User: The target is a DUF2283 domain-containing protein from an Anaerolineae bacterium. What site does this antibody Fv address?

Target: MTPYTHDYHRDADILEVFFADEEATAAVHLTPDIVLHFRAEDGRAISLIFNNFSHLARPDEYGPRAFRLEAEQWPEPLRAVVWRILTSAPANEWLVISSYYPPRVRRAIPLAAVRPVHVPAAL

Starting Fv: VH: EVQLLESGGGLVQPGGSLRLSCAASGFTVSKYTMGWVRQAPGKGLEWVSSIRGRRGRTYYADSVKGRFTISRDNSKNTLYLQMNSLRAEDTAVYYCAKSLLSFVSGPFDYWGQGTLVTVSS VL: DIQMTQSPSSLSASVGDRVTITCRASQYIYSSLNWYQQKPGKAPKLLIYSTSRLQSGVPSRFSGSGSGTDFTLTISSLQPEDFATYYCQQDSIRSRTFGQGTKVEIK

Co-folded model of the target and the binder:
């Protein structure tokens, strides 16, 4: 088994990305469509699950489609470790994290996008 | 079409053993997480055991840990549950189920029809 | 282990009624919540996975919602074939736990 692999379940439109052959101890919904499985104790990413993957991966006229990260819905004790995972390898090899500053909101909105290099490889 | 067919259930005395089989068709057993779920007569569903797709890591409910062993034979596309040290509370219909996912826990999207195990003296 | 408590344990409703079943976890669920339908003498059937996603072939009158500890299955317009028992299920990384079930009876 390779340390890095993925399965695309075409009938369900689910992409499973597997980073490590270890038991996860936690999971969070990064968005309604994207689930991160990880070890909370040492911050190791185990897998990413992309529901509705063909929609998530489809670019729009401005480039890769970006989705709001619903960090306020993540369990508070896990938020720091989740942010560290999302900004580190291997998760940042699949997701790009960015910020959006709406005109009437004083706070940046965190966004994620599937990196385009993985869209053709995953199908 | 995905099909799961359980067999091997029956009447057994407490302390006895049984091996359940689940013949699968329409998909490759080793690609998906597979599981056993049981239902005592007139009761709800209880997860028993799972085997993860690909590498075959196994998981067990506390109620069966140390007594039950999940396994698979990829050449026969068949899932097994070896049940040892059976107790009266193990009496149930045992369902074989296929997960939607390969590497992690996920929902069971296909189920067999079940096989009855009765543990009584 | 995470315990899942369904409410109500049974209900009677007429064809066309909106039916709501709730599922409460004993602690915050980090994993997804699934819903299954089981008719008498039959194996369970997956309806909803990942809290709100319809399984292929499931009618759109079924919907799921919720987060954290509180989850809901809704049947927007009950049909005669929806007479069944419904189970919620959490699929955490180390274990899976079902609710005790909700029996839906047609008046």
């Amino acid at each position: 088994m390779t340390p890095y692999t993925h399965d695309y379940h075409r009938d369900a439109d689910i992409l499973e990305v597997f980073f490590a052959d270890e038991e996860a101890t936690a999971a969070v919904h990064l968005t309604p469509d994207i689930v991160l499985h990880f070890r909370a104790e040492d911050g190791r990413a185990i897998s990413l699950i992309f529901n509705n993957f063909s929609h998530l991966a489809r670019p729009d006229e401005y480039g890769p489609r970006a989705f709001r990260l619903e960090a306020e819905q993540w369990p508070e004790p896990l938020r720091a470790v989740v942010w560290r995972i999302l900004t580190s390898a291997p998760a940042n090899e699949w997701l790009v994290i960015s910020s959006y500053y709406p005109p009437r909101v004083r706070r940046a909105i965190p966004l994620a996008a599937v990196r385009p290099v993985h869209v053709p490889a995953a199908l | 079409e995905v099909q799961l067919l359980e067999s091997g259930g029956g009447l057994v005395q407490p302390g006895g053993s049984l091996r359940l089989s689940c013949a699968a068709s329409g998909f490759t057993v080793s690609k998906y997480t597979m599981g056993w779920v049981r239902q005592a007569p007139g009761k709800g569903l209880e997860w028993v055991s799972s085997i993860r797709g690909r590498r075959g890591r196994t998981y067990y409910a506390d109620s069966v840990k140390g007594r039950f062993t999940i396994s698979r034979d990829n050449s026969k596309n068949t899932l097994y549950l070896q049940m040892n040290s059976l107790r009266a509370e193990d009496t149930a219909v045992y369902y074989c189920a296929k997960s939607l996912l390969s590497f992690v826990s996920g929902p069971f999207d296909y189920w067999g029809q079940g096989t009855l195990v009765t543990v009584s003296s | 282990d995470i315990q899942m408590t369904q409410s109500p344990s049974s209900l009677s409703a007429s064809v066309g009624d909106r039916v709501t079943i709730t599922c409460r976890a004993s602690q915050y669920i980090y994993s997804s919540l699934n819903w299954y339908q089981q008719k008498p003498g039959k194996a369970p059937k997956l309806l909803i996975y990942s809290t709100s996603r319809l399984q292929s072939g499931v009618p759109s009158r079924f919907s799921g919602s919720g987060s954290g500890t509180d989850f809901t299955l809704t049947i927007s317009s009950l049909q005669p074939e929806d007479f069944a028992t419904y189970y919620c299920q959490q699929d955490s990384i180390r274990s899976r736990t079902f609710g005790q079930g909700t029996k839906v009876e047609i008046k």

Expert: The site is mostly strands and adjoining loops, mixing acidic target residues such as Asp7, Glu16 and Asp21 with nonpolar ones such as Ile14, Phe18 and Ala27. All structures and binding outcomes here come from computation, and none is measured. Numbering is sequential along each chain, and antibody residues are marked heavy or light. Each variant is built on and compared with the template, the best design so far.

User: Is heavy Ser102→Thr/Phe103→His predicted to compromise recognition of the target?

Expert: No, predicted recognition is about the same, and the template stays. In the third heavy loop, Thr102 keeps serine's hydrogen bonds to target Asp7 and Glu16 and adds a side-chain bond to Glu16. Heavy His103 retains the backbone bond to Glu16 and rests against target Phe18, but gives up phenylalanine's packing on target Thr5, His6, Asp7 and Glu16. The gain and loss may cancel.

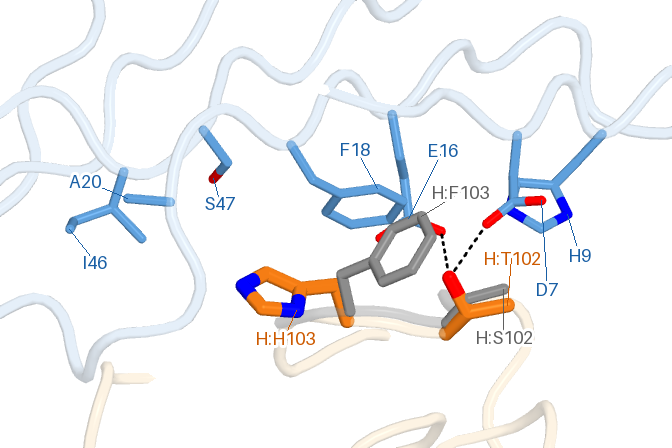
Heavy Ser102→Thr/Phe103→His, with old side chains in gray, new ones in orange, and target residues including Asp7, Glu16 and Phe18 in blue. These views use one predicted model apiece and draw its polar contacts as dashes; the text follows the consensus of the predictions, so the two can differ.

User: Does heavy Phe103→Leu/light Ile93→Arg improve computed binding, or is it a liability?

Expert: It's a predicted liability. Heavy Phe103 loses its broad ring, and light Ile93, which lies against target Ala24, Thr25 and Ala26, becomes long and charged. Either could spoil the fit, but the variant cannot be placed reliably.

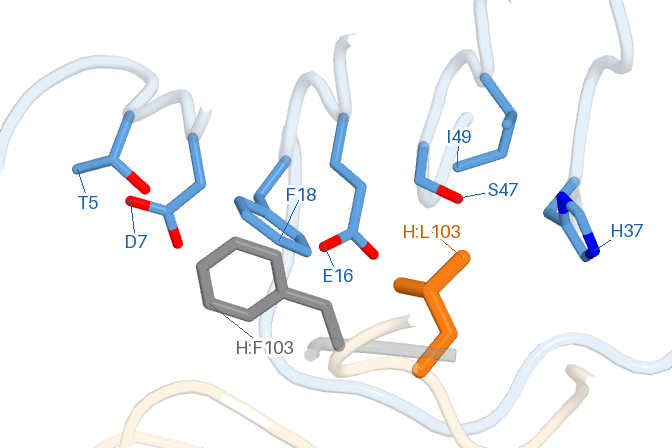
Heavy Phe103→Leu beside target Thr5, Asp7, Glu16 and Phe18.

User: Does the light Tyr30→Arg/Tyr49→Leu variant lose predicted affinity?

Expert: Yes, predicted affinity is lost. Light Tyr30 touches target Ala27, Pro75 and Leu78, while light Tyr49, a framework residue, meets target Ile14. Arginine may suit that first, nonpolar patch poorly, though there is no dependable structure and the substitutions cannot be judged separately.

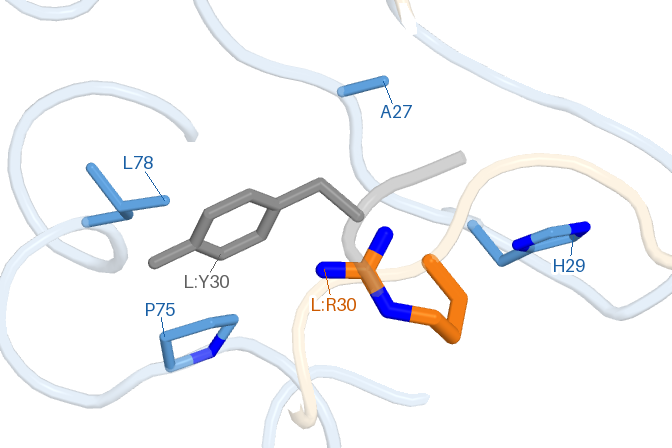
Light Tyr30→Arg with target Ala27, His29, Pro75 and Leu78.

User: Does heavy Ser102→Asn/light Ser32→Gln outperform the template in modelled binding?

Expert: No, it is predicted to underperform badly. Heavy Ser102 hydrogen-bonds to target Asp7, whereas light Ser32 has no consistent partner on the target. Both replacements are polar but larger, so crowding is plausible, although the placement is too uncertain to show it.

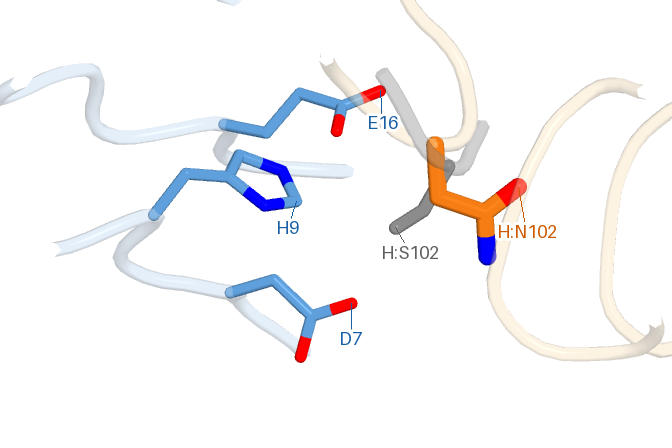
Heavy Ser102→Asn, overlaid on the template's pose, near target Asp7, His9 and Glu16.

User: Is light Ser31→Thr/Ser50→Lys expected to compromise recognition?

Expert: Yes, predicted recognition is severely compromised. Light Ser31 only grazes target Ala27 and His29, and light Ser50 grazes target His29 and Asn51. Such faint contacts don't explain the drop, and no trustworthy new arrangement emerges.

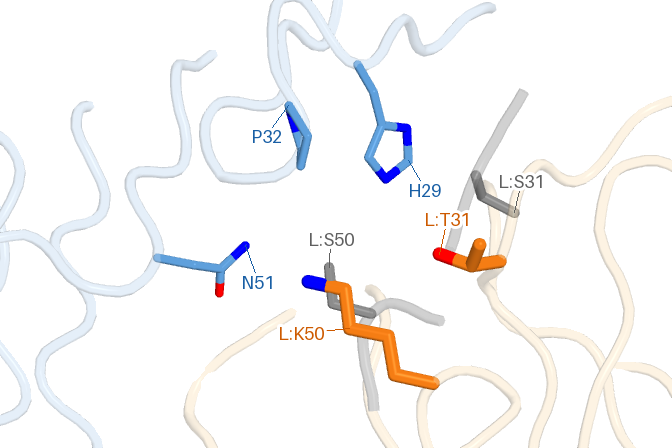
Light Ser31→Thr/Ser50→Lys near target His29, Pro32 and Asn51.

User: Does heavy Phe103→Tyr/light Arg94→Tyr improve predicted binding, or is it a liability?

Expert: Neither; it's computed to be roughly neutral. Heavy Tyr103 preserves most of the ring's packing and adds a hydrogen bond to target Asp7. Light Tyr94 settles against target Glu23, which arginine only brushes, but light Ile93 loses target Ala24 and Ala26. Neither substitution is kept.

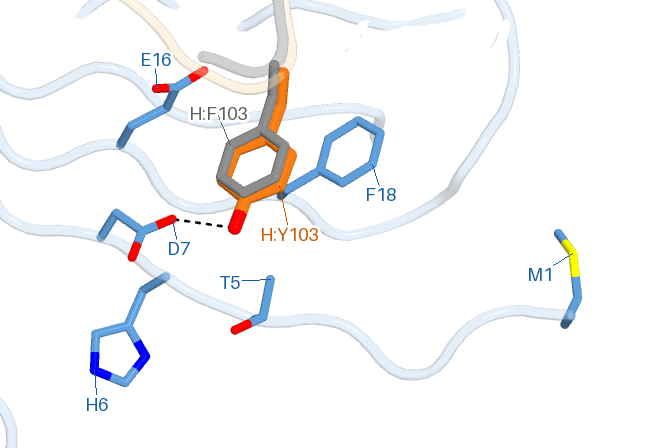
Heavy Phe103→Tyr among target Thr5, His6, Asp7, Glu16 and Phe18.

User: Does heavy Arg55→Tyr/light Arg94→Lys lose modelled affinity?

Expert: No, modelled affinity is about preserved, and the template stands. Heavy Tyr55 still contacts target Asp21 without arginine's salt bridge, and light Lys94 makes firmer contact with target Glu23. The bridge may be dispensable, or its loss may be offset.

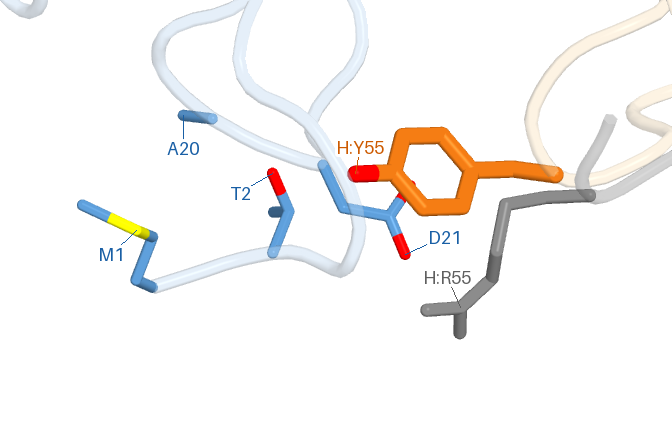
Heavy Arg55→Tyr beside target Ala20 and Asp21.

User: Is heavy Leu100→Phe/light Ile93→Glu expected to outperform the template?

Expert: No, its predicted binding falls far short, and where it would sit is unclear. Heavy Leu100 fits against target Ala12 and Ile14, where a ring may be too bulky. Light Glu93 replaces a nonpolar contact with a negative charge close to an acidic target loop, which could also hurt.

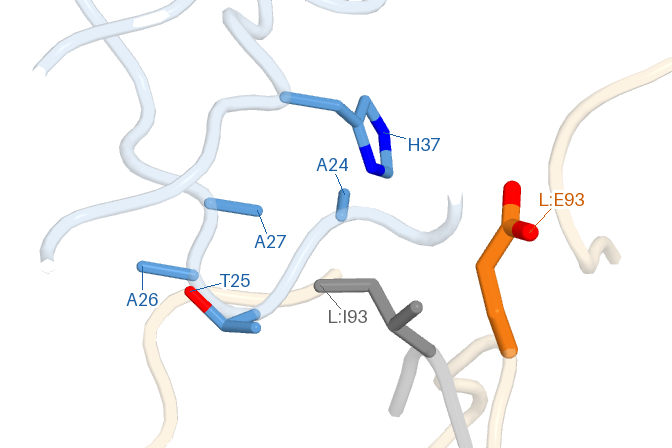
Light Ile93→Glu, overlaid on the template's pose, by target Ala24, Thr25 and Ala26.

User: Does heavy Ser102→Arg/Val104→Lys compromise predicted recognition?

Expert: Yes, predicted recognition suffers greatly. Positive charges might seem suited to target Asp7 and Glu16, but they replace the small hydroxyl of heavy Ser102 and the nonpolar contact of heavy Val104 with target His37 and Ile49. Fit may matter more than charge here, though the new contacts are unresolved.

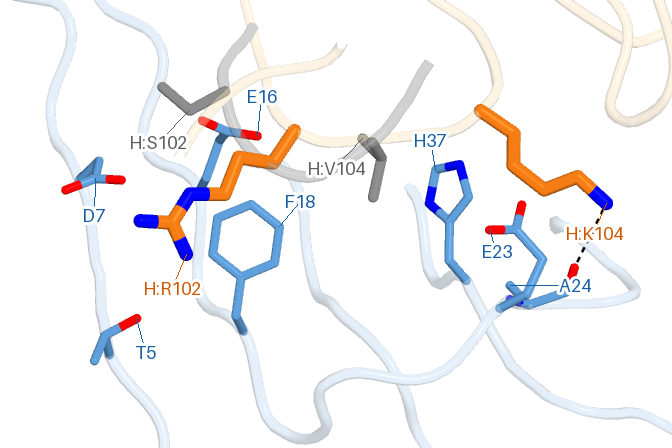
Heavy Ser102→Arg/Val104→Lys with target Asp7, Glu16, Phe18 and His37.

User: Is light Arg53→Pro/Ile93→Val a predicted improvement or a liability?

Expert: It's a predicted liability. Light Pro53 forfeits arginine's salt bridge to target Asp33 and contact with Asn51. The shorter light Val93 leaves isoleucine's patch and merely skims target Ala27. Light Tyr30 shifts from target Pro75 and Leu78 to His29, and new hydrogen bonds to target His9 and Ala12 apparently fail to compensate.

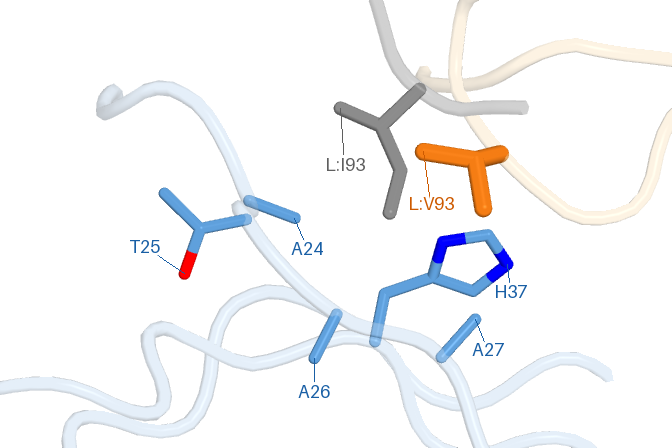
Light Ile93→Val beside target Ala24, Thr25, Ala26 and Ala27.

User: Does heavy Leu101→Gly/Phe103→Ser lose computed affinity?

Expert: Yes, computed affinity drops sharply. Heavy Leu101 lies against target Ile14 and Glu16, so removing its side chain along with the heavy Phe103 ring probably strips away much of the loop's packing. The variant has no settled placement.

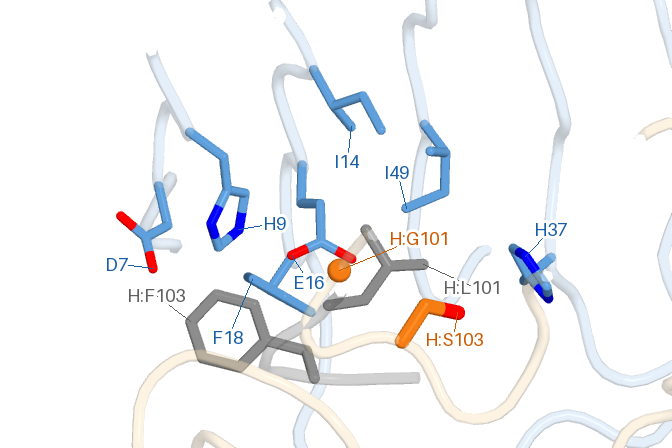
Heavy Leu101→Gly/Phe103→Ser near target Ile14, Glu16 and Phe18.

User: Does light Tyr30→Phe/Tyr49→Arg outperform the template in predicted binding?

Expert: Yes, it is predicted to outperform, and becomes the template. Light Phe30 keeps target Ala27 and Pro75 and trades Leu78 for Val28, all nonpolar partners. Light Arg49 still meets target Ile14, and its polar tip adds a hydrogen bond to target Asn51. Heavy Arg52 and light Arg53 also gain bonds to the target backbone. Either substitution could be responsible.

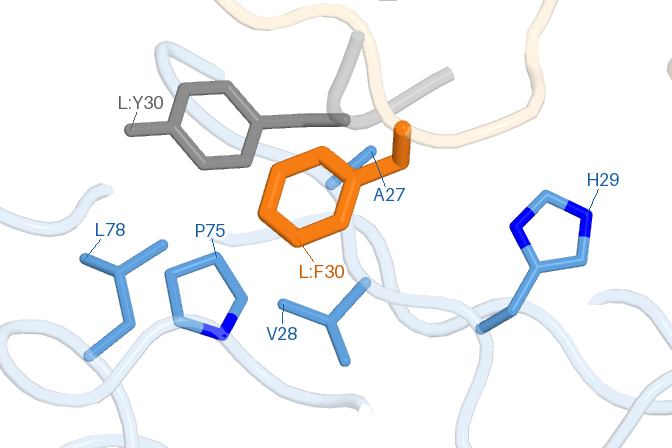
Light Tyr30→Phe with target Ala27, Val28, Pro75 and Leu78.

User: Is heavy Ser102→Leu/light Asp91→Tyr predicted to compromise recognition?

Expert: Yes, modelled recognition is far poorer. Leucine cannot reproduce serine's side-chain bond to target Asp7. Light Asp91 makes no lasting contact with the target, so tyrosine there might instead disturb the antibody's own loops. Without a credible pose, both remain inferences.

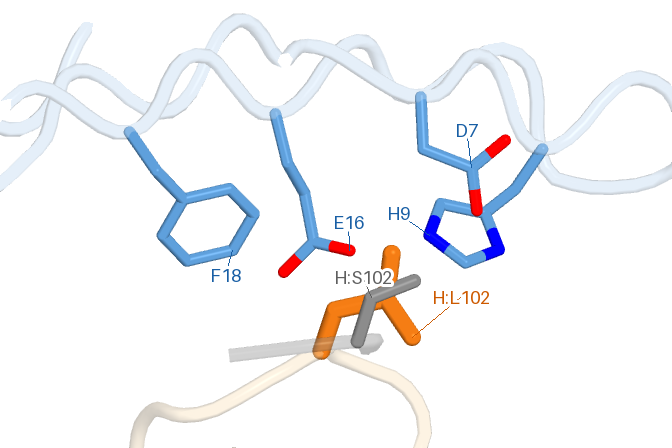
Heavy Ser102→Leu near target Asp7, His9, Glu16 and Phe18.

User: Does heavy Arg52→Lys/light Phe30→Pro improve modelled binding, or is it a liability?

Expert: It improves predicted binding, and both substitutions carry forward. Heavy Lys52 gives up arginine's contacts with target Phe18, Asp21 and Glu22, and light Pro30 retains only target Ala27. Heavy Arg55 bridges to target Asp21, heavy Arg57 reaches target Glu23, and light Tyr28 meets target Val28, while other contacts go, including heavy Arg54's bridge to target Asp7. This exchange doesn't clearly explain the gain.

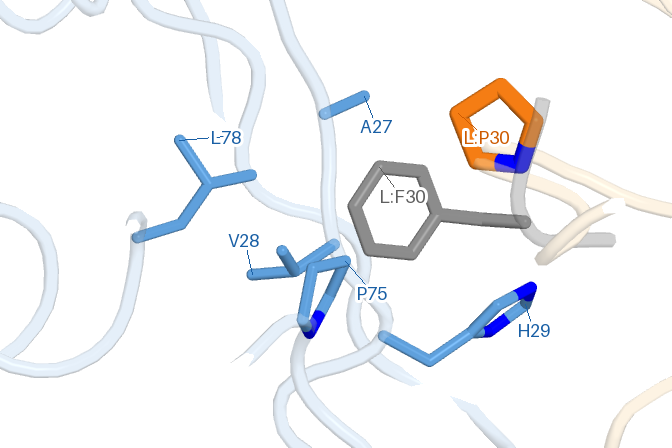
Light Phe30→Pro beside target Ala27, Val28 and Pro75.

User: Does heavy Arg57→Ser/light Pro30→Gly lose predicted affinity?

Expert: No, it gains predicted affinity and becomes the template. Heavy Ser57 swaps packing on target Glu23 for a hydrogen bond to Asp21. Light Gly30 leaves target Ala27 and just brushes His29. Heavy Arg54 regains its bridge to target Asp7, heavy Phe103 recovers target Thr5, and the light Ser92 backbone bonds to target His37, although some packing on target Ala12, Ile14 and Ala24 goes. Smaller residues may let neighboring loops settle better.

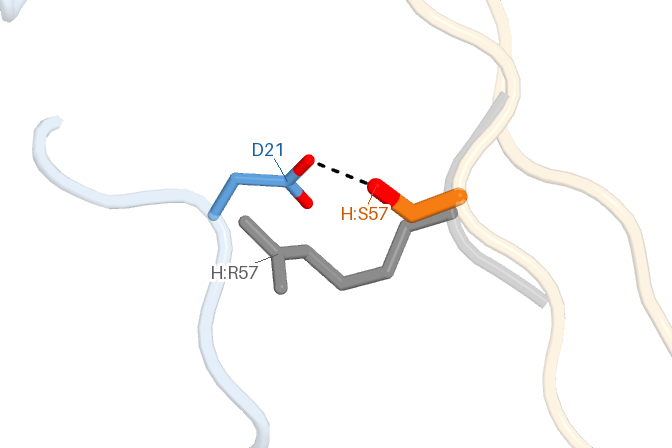
Heavy Arg57→Ser beside target Asp21, with the earlier binder overlaid on the new pose.

User: Is heavy Ser102→Leu/light Ser32→Phe expected to outperform the template?

Expert: No, it is predicted to underperform by a wide margin. Light Phe32 covers target Ala27, Val28, His29 and Val35, where serine hardly reaches His29. Heavy Leu102 keeps the backbone bond to target Glu16 but puts hydrocarbon against Asp7 in place of a hydrogen bond, and heavy Ser57 and light Tyr28 lose hydrogen bonds too. Covering a carboxylate with a nonpolar group may be costly, though the new ring could share the blame.

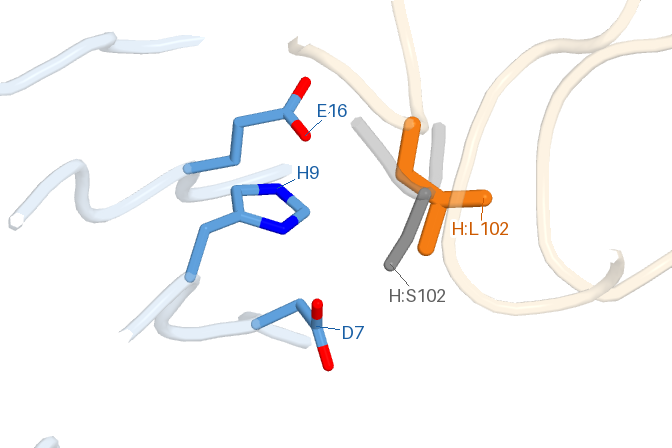
Heavy Ser102→Leu with target Asp7, His9 and Glu16.

User: Which design is best overall?

Expert: The one carrying heavy Arg52→Lys/Arg57→Ser and light Tyr30→Gly/Tyr49→Arg. It is predicted to bind far better than the start, with moderate confidence in its interface.

Final Fv: VH: EVQLLESGGGLVQPGGSLRLSCAASGFTVSKYTMGWVRQAPGKGLEWVSSIKGRRGSTYYADSVKGRFTISRDNSKNTLYLQMNSLRAEDTAVYYCAKSLLSFVSGPFDYWGQGTLVTVSS VL: DIQMTQSPSSLSASVGDRVTITCRASQYIGSSLNWYQQKPGKAPKLLIRSTSRLQSGVPSRFSGSGSGTDFTLTISSLQPEDFATYYCQQDSIRSRTFGQGTKVEIK

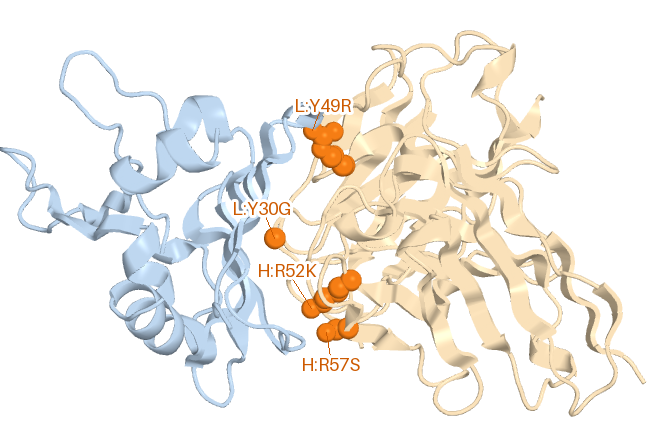
The final complex, with the target pale blue, the binder pale orange and side chains that differ from the start as orange spheres.

User: What does this target want from a binder?

Expert: The predictions favor a third heavy loop that bonds through its backbone to target Glu16, with nonpolar heavy Leu100, Leu101 and Val104, a small hydroxyl at heavy 102 for target Asp7, and an aromatic ring at heavy 103 against target Phe18.

Around it, they favor polar partners for the target's acids: heavy Arg54 for Asp7, heavy Ser57 for Asp21 and light Arg53 for Asp33. Light Arg49 and Tyr28 bond to the target backbone, and light Ile93 covers target Thr25 and Ala26. Light 30 needs no ring.

They disfavor variants with anything larger than threonine at heavy 102, a nonaromatic heavy 103, a charge at light 93, or larger residues in place of the serines at light 31, 32 and 50. Because the substitutions come in pairs, each single-position preference remains an inference.